The target is an RNase A-like domain-containing protein from Dorea.

Target sequence: MGYREYEKKLEYYQKLYDKTYMKIFFASLGDFGHMDEFHINMSNYKLKERLVKNDKEKKLKMASSFYGQKEEILKMTQDLLVDSAEELAEYMADEDDDEPWILMGNLSNNVTGRAFLRDRSHDWKEGPLTCSRFIIAIQKNHDGERFHVTSCYPVF

Starting minibinder sequence: MNAEIKFIERRIARAIGYLMFLIDELNYKDMDDDERKEVIEEIREILQRIYELIMELEKEKKK

Computed backbone of the complex, before any changes:
Amino acid sequence: MGYREYEKKLEYYQKLYDKTYMKIFFASLGDFGHMDEFHINMSNYKLKERLVKNDKEKKLKMASSFYGQKEEILKMTQDLLVDSAEELAEYMADEDDDEPWILMGNLSNNVTGRAFLRDRSHDWKEGPLTCSRFIIAIQKNHDGERFHVTSCYPVF
Amino acid sequence: MNAEIKFIERRIARAIGYLMFLIDELNYKDMDDDERKEVIEEIREILQRIYELIMELEKEKKK
């Protein structure tokens, strides 16, 4: 796509993704990125269980979770998205970018992160290990005008 | 900052972010040899894209 075409789309998405829209949008999403199922206040047993179960098509070597009040965890992740609204508009306006967009954030003071790593014998090698950051993975919807959060979890 | 330069820089930043994610998959995902080869090929492709974006950036900065 040429820069002039990008510029027109950028103006569209900049108007669409103002801070008020982003706050309302995320208030209506509930648990994005499967956070409640896999990544919020998970017991050590649940993290280890996730590691020892083999999915034929996808085998995990790391399982991680946020710890703290759920409302604070969600606010932390939502704040990163809201604060990234300009970059989101740029990502959405760039029709030639088909890869997931990876956001990185620091854990807030009231949120901690913990991970276990699976060793080569299909047991955890060591844990819990402390995480200091988190990611949000974003992908464009098939329609090209919307996006969704595919993953959100702590990392080292 | 020149808007065209910013556009290229944002593409580079997103490509680097995705590259880091792919490297994490190599470290944290159990793969057979074919799956590992596919991820390595995708990493090679994204590295080529980053190189081309850097060349485009240098060209734009000389305007």

Every structure and effect described here comes from computer prediction, not measurement.

## Mutant 1

Glu4Asn, Arg14Phe and Tyr28Leu in the binder's first helix, with Ile46Leu in its second, are expected to reduce affinity sharply. The mutant cannot be placed reliably on the target, so its contacts are unknown. Phenylalanine cannot reproduce Arg14's salt bridges to target Asp94 and Asp97, a plausible cost, though any of the replacements could contribute.

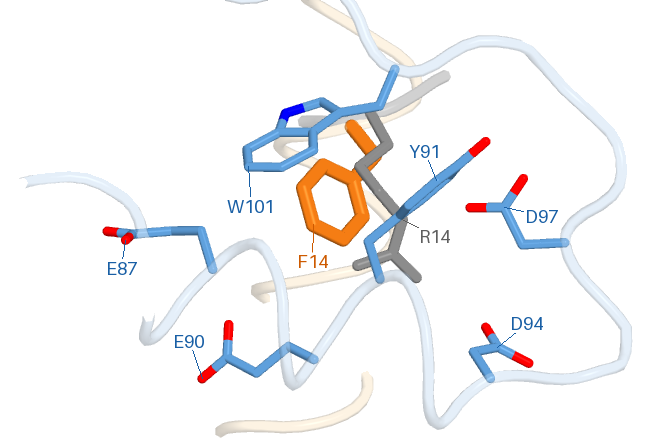
Arg14Phe near target Tyr91, Asp94, Asp97 and Trp101, with the old side chain gray, the new one orange and target residues blue. Here and below, any dashes link polar atoms that lie close in one sampled model; a bond that most other predictions lack is treated as absent in the text.

## Mutant 2

Ala3Gly, at the start of the first helix, is expected to enhance affinity. Alanine and glycine both only graze target Tyr3, so the contacts do not explain the gain. This mutant becomes the parent.

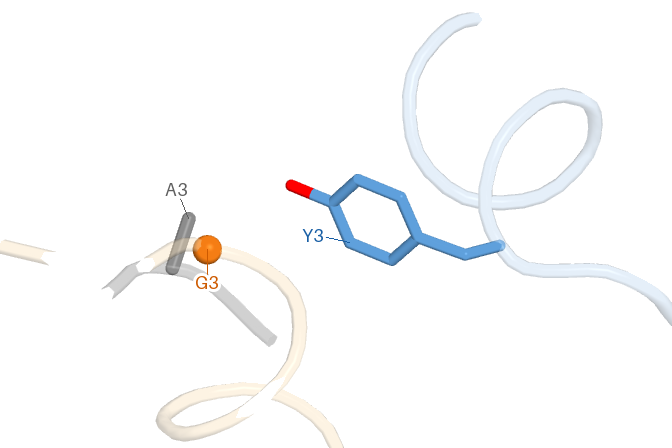
Ala3Gly beside target Tyr3.

## Mutant 3

With Arg10Gln and Tyr28Arg in the first helix, expected affinity falls steeply. Arg10 packs against target Glu87 and Glu90 and forms a salt bridge with the latter. Glutamine keeps the Glu90 packing and hydrogen-bonds to target Tyr6, but has no charge for this acidic surface. Arg28 retains tyrosine's contacts with target Met62 and Phe156 while losing Leu117 and the backbone hydrogen bond to Lys61. Either replacement could be responsible.

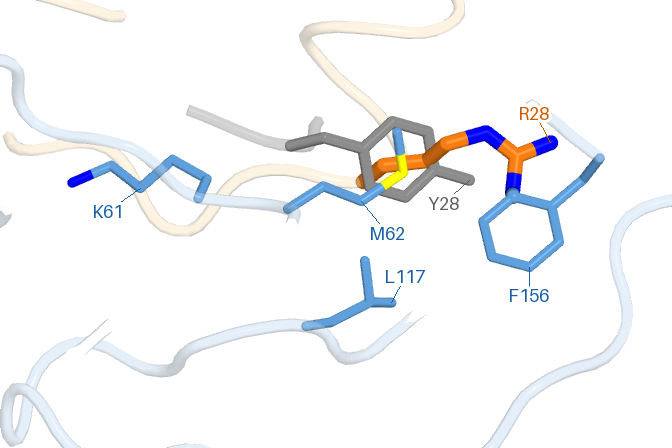
Tyr28Arg with target Lys61, Met62, Leu117 and Phe156.

## Mutant 4

Phe7Trp, Ala13Lys and Tyr28Arg in the first helix, plus Lys29Tyr in the following loop, are together expected to enhance affinity. The larger Trp7 keeps phenylalanine's packing on target Tyr3 and Tyr6, reaches Met1 and Gly2, and hydrogen-bonds to Asp94. Lys13 forms a salt bridge with target Glu87, where alanine made no lasting contact.

Arg28 here keeps the backbone bond to target Lys61 and lies against Leu60, Met62 and Tyr153, despite the like charge of nearby Arg50. Tyr29 packs on target Lys58 and Leu60, whereas lysine only brushed that loop. No replacement can be credited alone, and all four pass into the new parent.

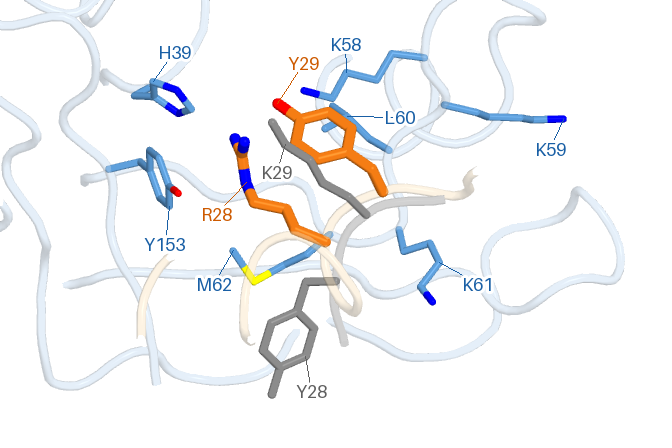
Tyr28Arg and Lys29Tyr with target Lys58, Leu60, Lys61, Met62 and Tyr153.

## Mutant 5

A large reduction in affinity is expected from Glu4Gly in the first helix and Tyr29Asn in the loop. Glycine gives up most of Glu4's contact with target Tyr3 and may loosen the helix. The smaller Asn29 rests on target Lys61 instead of Lys58 and Leu60. Binder Arg11 also loses its salt bridge to target Asp96, suggesting a wider disturbance.

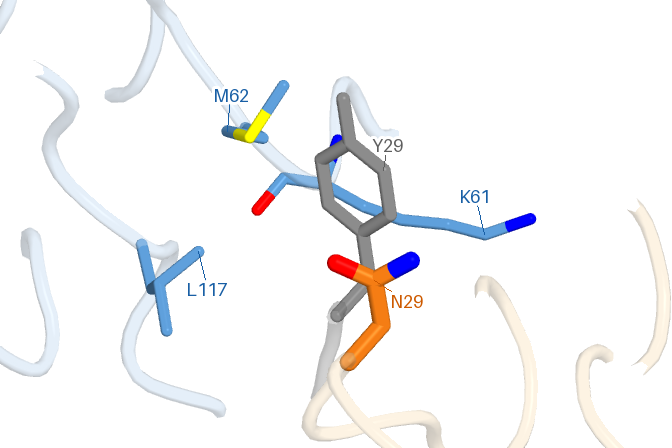
Tyr29Asn near target Lys61, Met62 and Leu117, with the old binder laid onto the new pose.

## Mutant 6

Phe21Tyr, in the first helix, is expected to leave affinity about the same. Both rings pack on target Ile102 and Ile135, so this hydrophobic patch apparently tolerates the hydroxyl without rewarding it. The parent keeps phenylalanine.

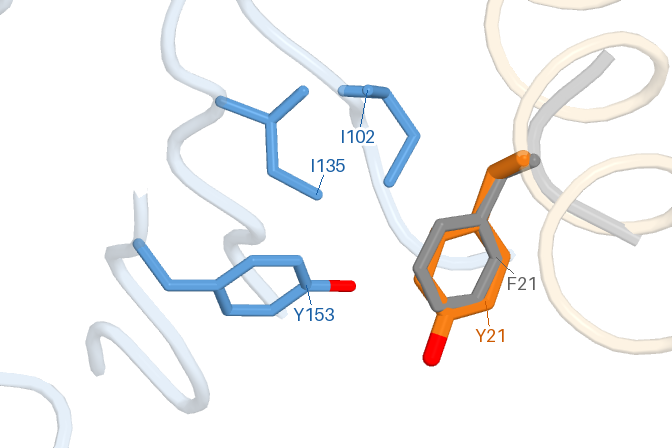
Phe21Tyr with target Ile102, Ile135 and Tyr153.

## Mutant 7

Combining Glu4Gln and Lys6Asn in the first helix with Tyr29His and Asp30Leu in the loop is expected to reduce affinity. Gln4 still touches target Tyr3, but Asn6 loses lysine's salt bridges to target Glu86 and Glu90. His29 trades target Lys58 and Leu60 for Lys61. Leu30 moves against target Asp119 and Arg120, giving up aspartate's salt bridge to Arg118 and backbone bond to Lys59. Losses in both regions may contribute.

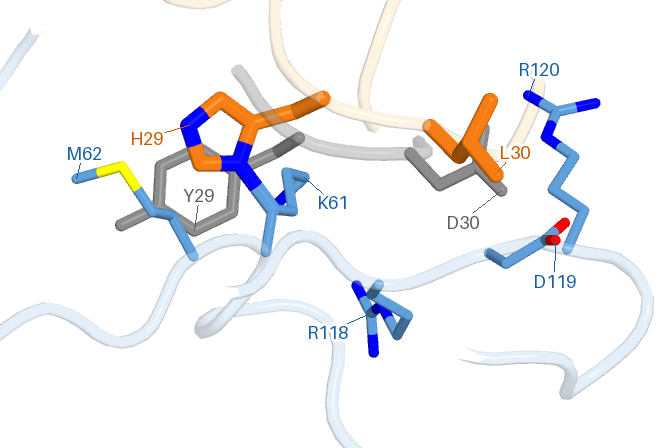
Asp30Leu and Tyr29His near target Lys61, Arg118, Asp119 and Arg120, with the old binder laid onto the new pose.

## Mutant 8

Trp7Met, Arg10Gln, Phe21Tyr and Asn27Ile, all in the first helix, are expected to reduce affinity greatly. The binder shifts on the target. Met7 loses tryptophan's contacts with target Met1, Gly2 and Tyr3 and its hydrogen bond to Asp94, while Gln10 loses the salt bridges to target Glu87 and Glu90. Tyr21 leaves target Ile102 and hydrogen-bonds to Tyr153, and Ile27 loses a marginal contact with target Lys61. Since Phe21Tyr alone is neutral, binder positions 7 and 10 are likelier causes.

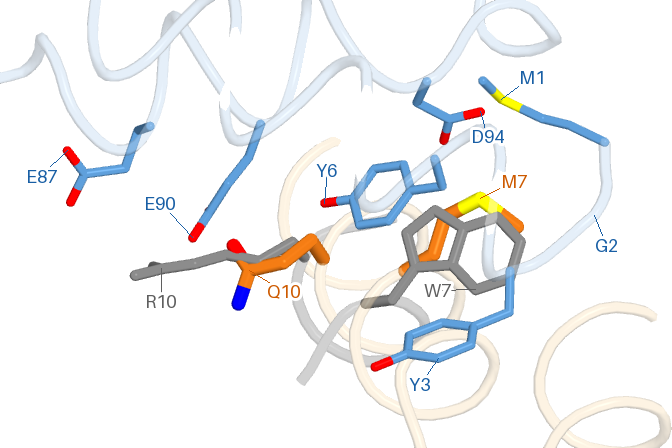
Trp7Met and Arg10Gln with target Met1, Tyr3, Tyr6, Glu87, Glu90 and Asp94.

## Mutant 9

Little change in affinity is expected from Asp32Pro in the binder's loop. Proline packs on target Glu57, where aspartate had no stable partner, and binder Glu35 gains a salt bridge to target Lys58. These added contacts bring no clear benefit, and the parent stands.

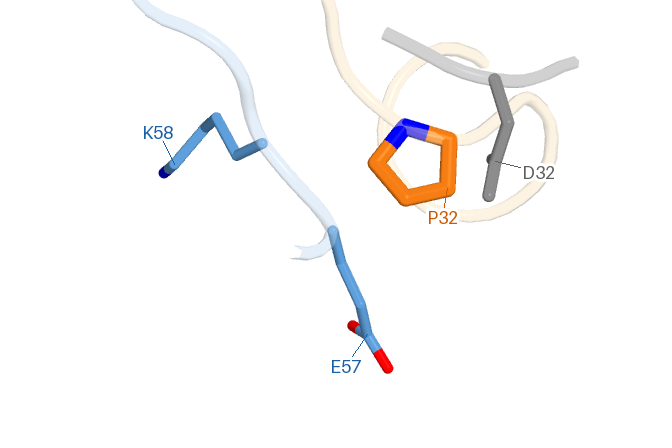
Asp32Pro near target Glu57 and Lys58.

## Mutant 10

Glu4Asp and Gly17Arg, both in the first helix, are expected to reduce affinity substantially. Asp4 keeps the contact with target Tyr3. Gly17 lightly touches target Ile102, whereas arginine forms a salt bridge with Glu87. Meanwhile, binder Arg10 loses its packing on that same glutamate, and binder Lys6 its bridge to target Glu90. The bulky arginine may crowd existing contacts, although aspartate's poorer helix propensity could also matter.

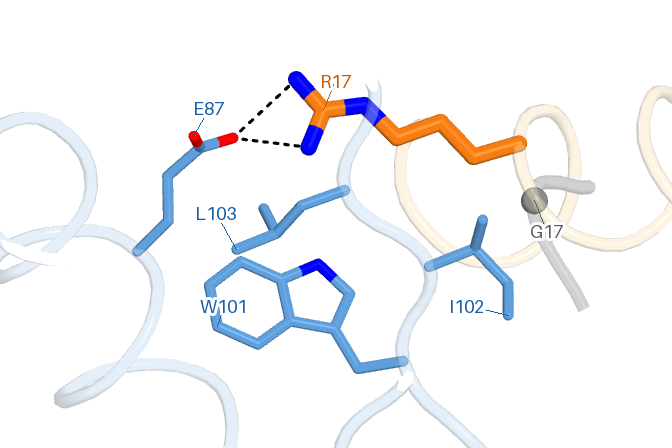
Gly17Arg with target Glu87, Trp101, Ile102 and Leu103.

## Mutant 11

Enhanced affinity is expected from Asp24Leu in the first helix and Met31Phe in the loop. Neither original residue holds a lasting target contact. Leu24 only skims target Ile135, and Phe31 stays off the interface. However, binder Met20 now packs on target Met104, and binder Arg28 adds a backbone hydrogen bond to target Met62. Removing a charge beside the hydrophobic patch may help the helix settle, but the replacements are not tested separately. Both are carried forward in the new parent.

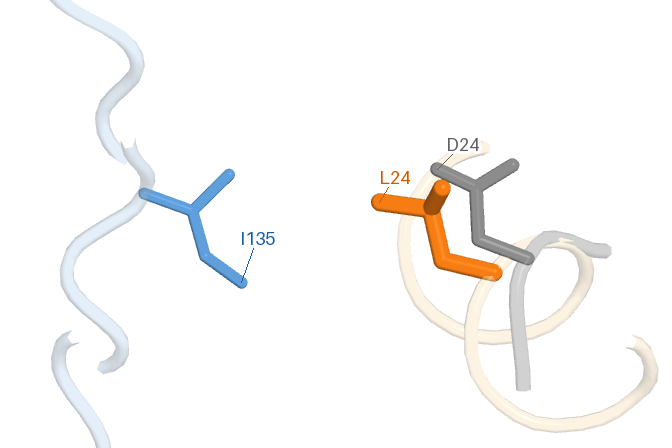
Asp24Leu beside target Ile135.

## Mutant 12

Expected affinity drops markedly with Arg14Lys in the first helix, Asp30Ser in the loop, and Glu35Asp and Arg49Tyr in the second helix. Lys14 keeps arginine's contacts with target Tyr91, Trp101 and Asp97 and adds hydrogen bonds to the target backbone, but loses the Asp94 salt bridge. Ser30 and Tyr49 lose bridges to target Arg118 and Glu99, respectively, and Asp35 loses a faint contact with target Glu57. Binder Lys6 also loses both its bridges. The combined loss of charge pairs probably outweighs the new bonds.

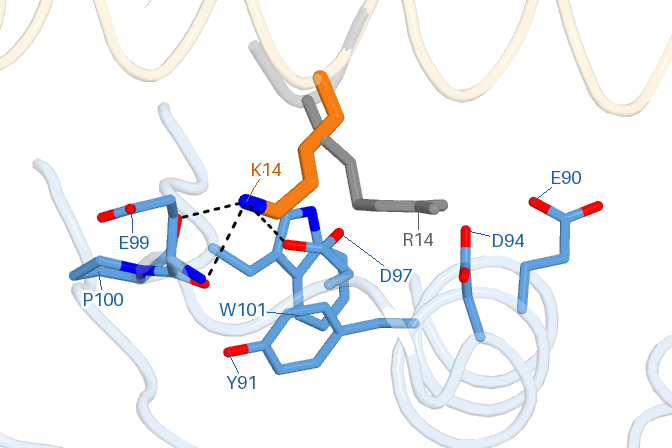
Arg14Lys with target Tyr91, Asp94, Asp97, Glu99, Pro100 and Trp101.

## Mutant 13

Arg10Gln and Phe21Leu in the first helix, Asp30Thr in the loop and Arg49Lys in the second helix are expected to reduce affinity strongly. Gln10 exchanges salt bridges to target Glu87 and Glu90 for hydrogen bonds to Tyr6 and Glu90. Leu21 leaves target Ile102 and Ile135 for Pro100. Thr30 keeps the backbone bond to target Lys59 but loses the Arg118 bridge, while Lys49 preserves the bridge to target Glu99. Every mutant carrying Arg10Gln fares much worse, which suggests this charge matters, though it is never removed alone.

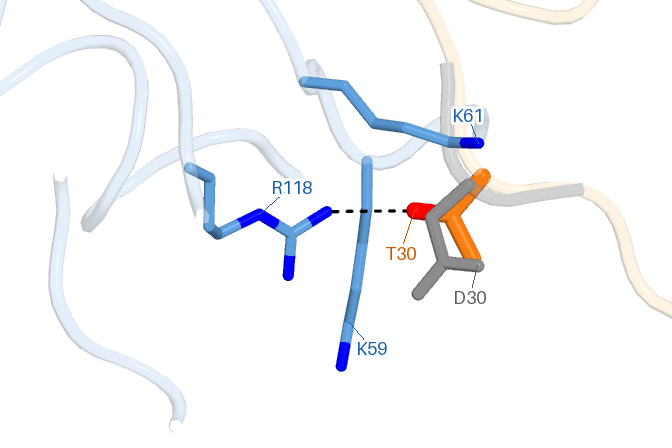
Asp30Thr with target Lys59, Lys61 and Arg118.

## Mutant 14

On its own, Arg28Lys at the end of the first helix is expected to reduce affinity. Lysine keeps the backbone bonds to target Lys61 and Met62 and the packing on Leu60 and Tyr153, and no longer sits close to Arg50. It does lose the packing on Met62, so arginine's broad, flat tip may matter more here than the repulsion it incurs.

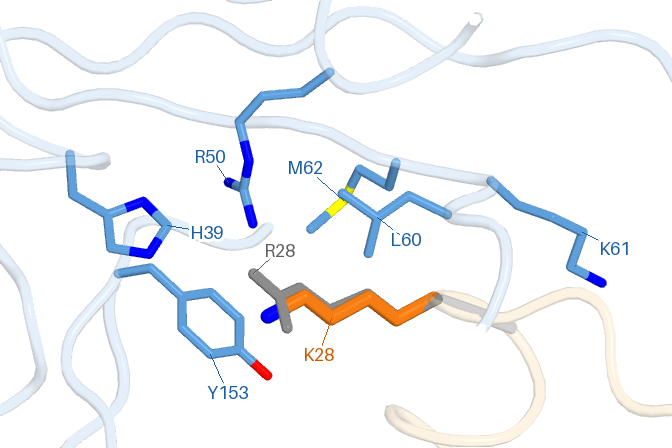
Arg28Lys with target Arg50, Leu60, Lys61, Met62 and Tyr153.

## Mutant 15

Glu4Val, early in the first helix, is expected to have little effect on affinity. Valine rests on target Tyr3 as glutamate does, suggesting that this contact needs no charge. The parent is retained.

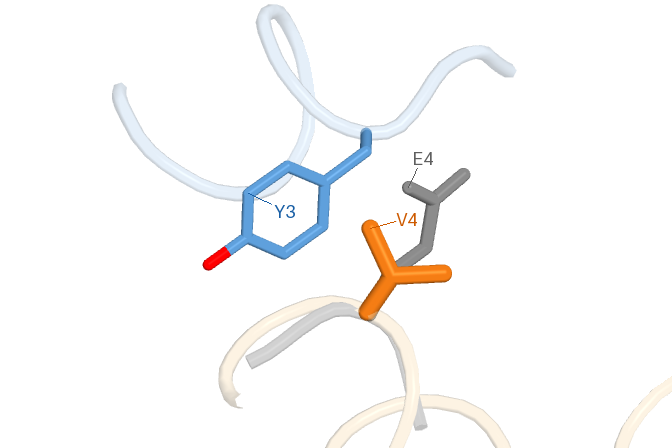
Glu4Val beside target Tyr3.

## Mutant 16

Phe21Tyr, now in the parent carrying Leu24 and Phe31, again leaves expected affinity essentially unchanged. Either ring covers target Ile102 and Ile135, and the hydroxyl adds no hydrogen bond to the target. Phenylalanine stays.

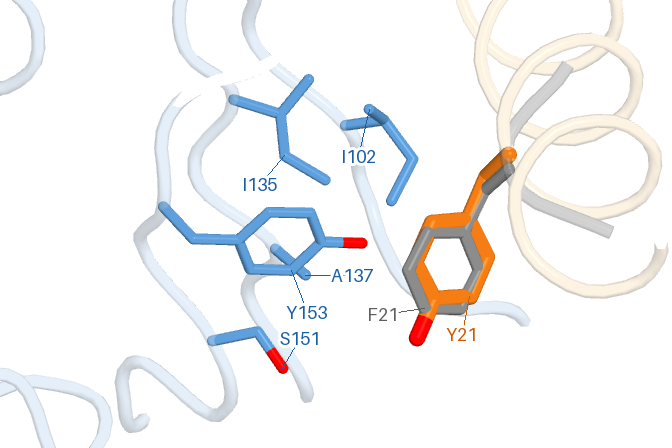
Phe21Tyr with target Ile102, Ile135, Ala137, Ser151 and Tyr153.

## Mutant 17

Lys6Tyr in the first helix and Glu58Ala in the second are expected to reduce affinity considerably. The new tyrosine packs on target Tyr3 and Tyr6 and hydrogen-bonds to Glu90, but gives up lysine's salt bridges to Glu86 and Glu90. Neighbouring binder Trp7 loses its hydrogen bond to target Asp94. Binder position 58 has no stable target contact in either form, making Lys6Tyr the likelier cause.

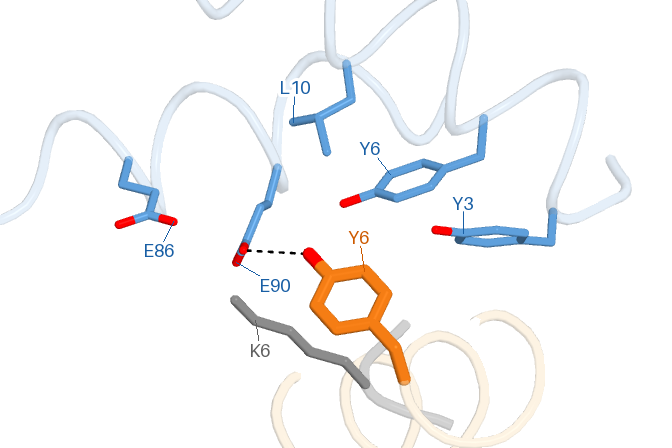
Lys6Tyr with target Tyr3, Tyr6, Leu10, Glu86 and Glu90.

## What the target wants

The best design is mutant 11, which carries Ala3Gly, Phe7Trp, Ala13Lys, Asp24Leu, Tyr28Arg, Lys29Tyr and Met31Phe. Its modelled interface is confident, and its expected affinity is far above that of the starting design.

Final sequence: MNGEIKWIERRIKRAIGYLMFLILELNRYDFDDDERKEVIEEIREILQRIYELIMELEKEKKK

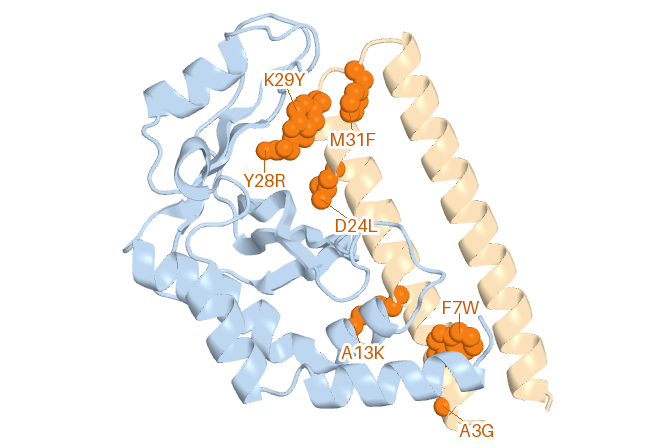
The final complex, with the target pale blue, the binder pale orange and side chains that differ from the start as orange spheres.

The predictions favor a helix presenting positive charge to the target's acidic surface. Binder Lys6, Arg10 and Lys13 meet target Glu86, Glu87 and Glu90, while binder Arg11 and Arg14 meet target Asp94, Asp96 and Asp97. From the second helix, binder Arg49 pairs with target Glu99.

Aromatic side chains supply much of the packing: binder Trp7 against the target's N-terminus, Tyr18 against target Glu99 and Pro100, and phenylalanine or tyrosine at 21 against target Ile102 and Ile135. Binder Met20 covers target Met104. Where the helix ends, the predictions favor arginine over lysine at binder position 28, tyrosine at 29 and aspartate at 30. These residues pack along target Lys58 to Met62, with backbone hydrogen bonds and a salt bridge to target Arg118.

Binder positions 4 and 32 accept valine and proline without clear gain. The predictions argue against removing charge at binder positions 6, 10, 14 or 30, shrinking the aromatics at 7, 21 or 29, or putting arginine in place of Gly17, although each of these cautions rests on mutants with several replacements.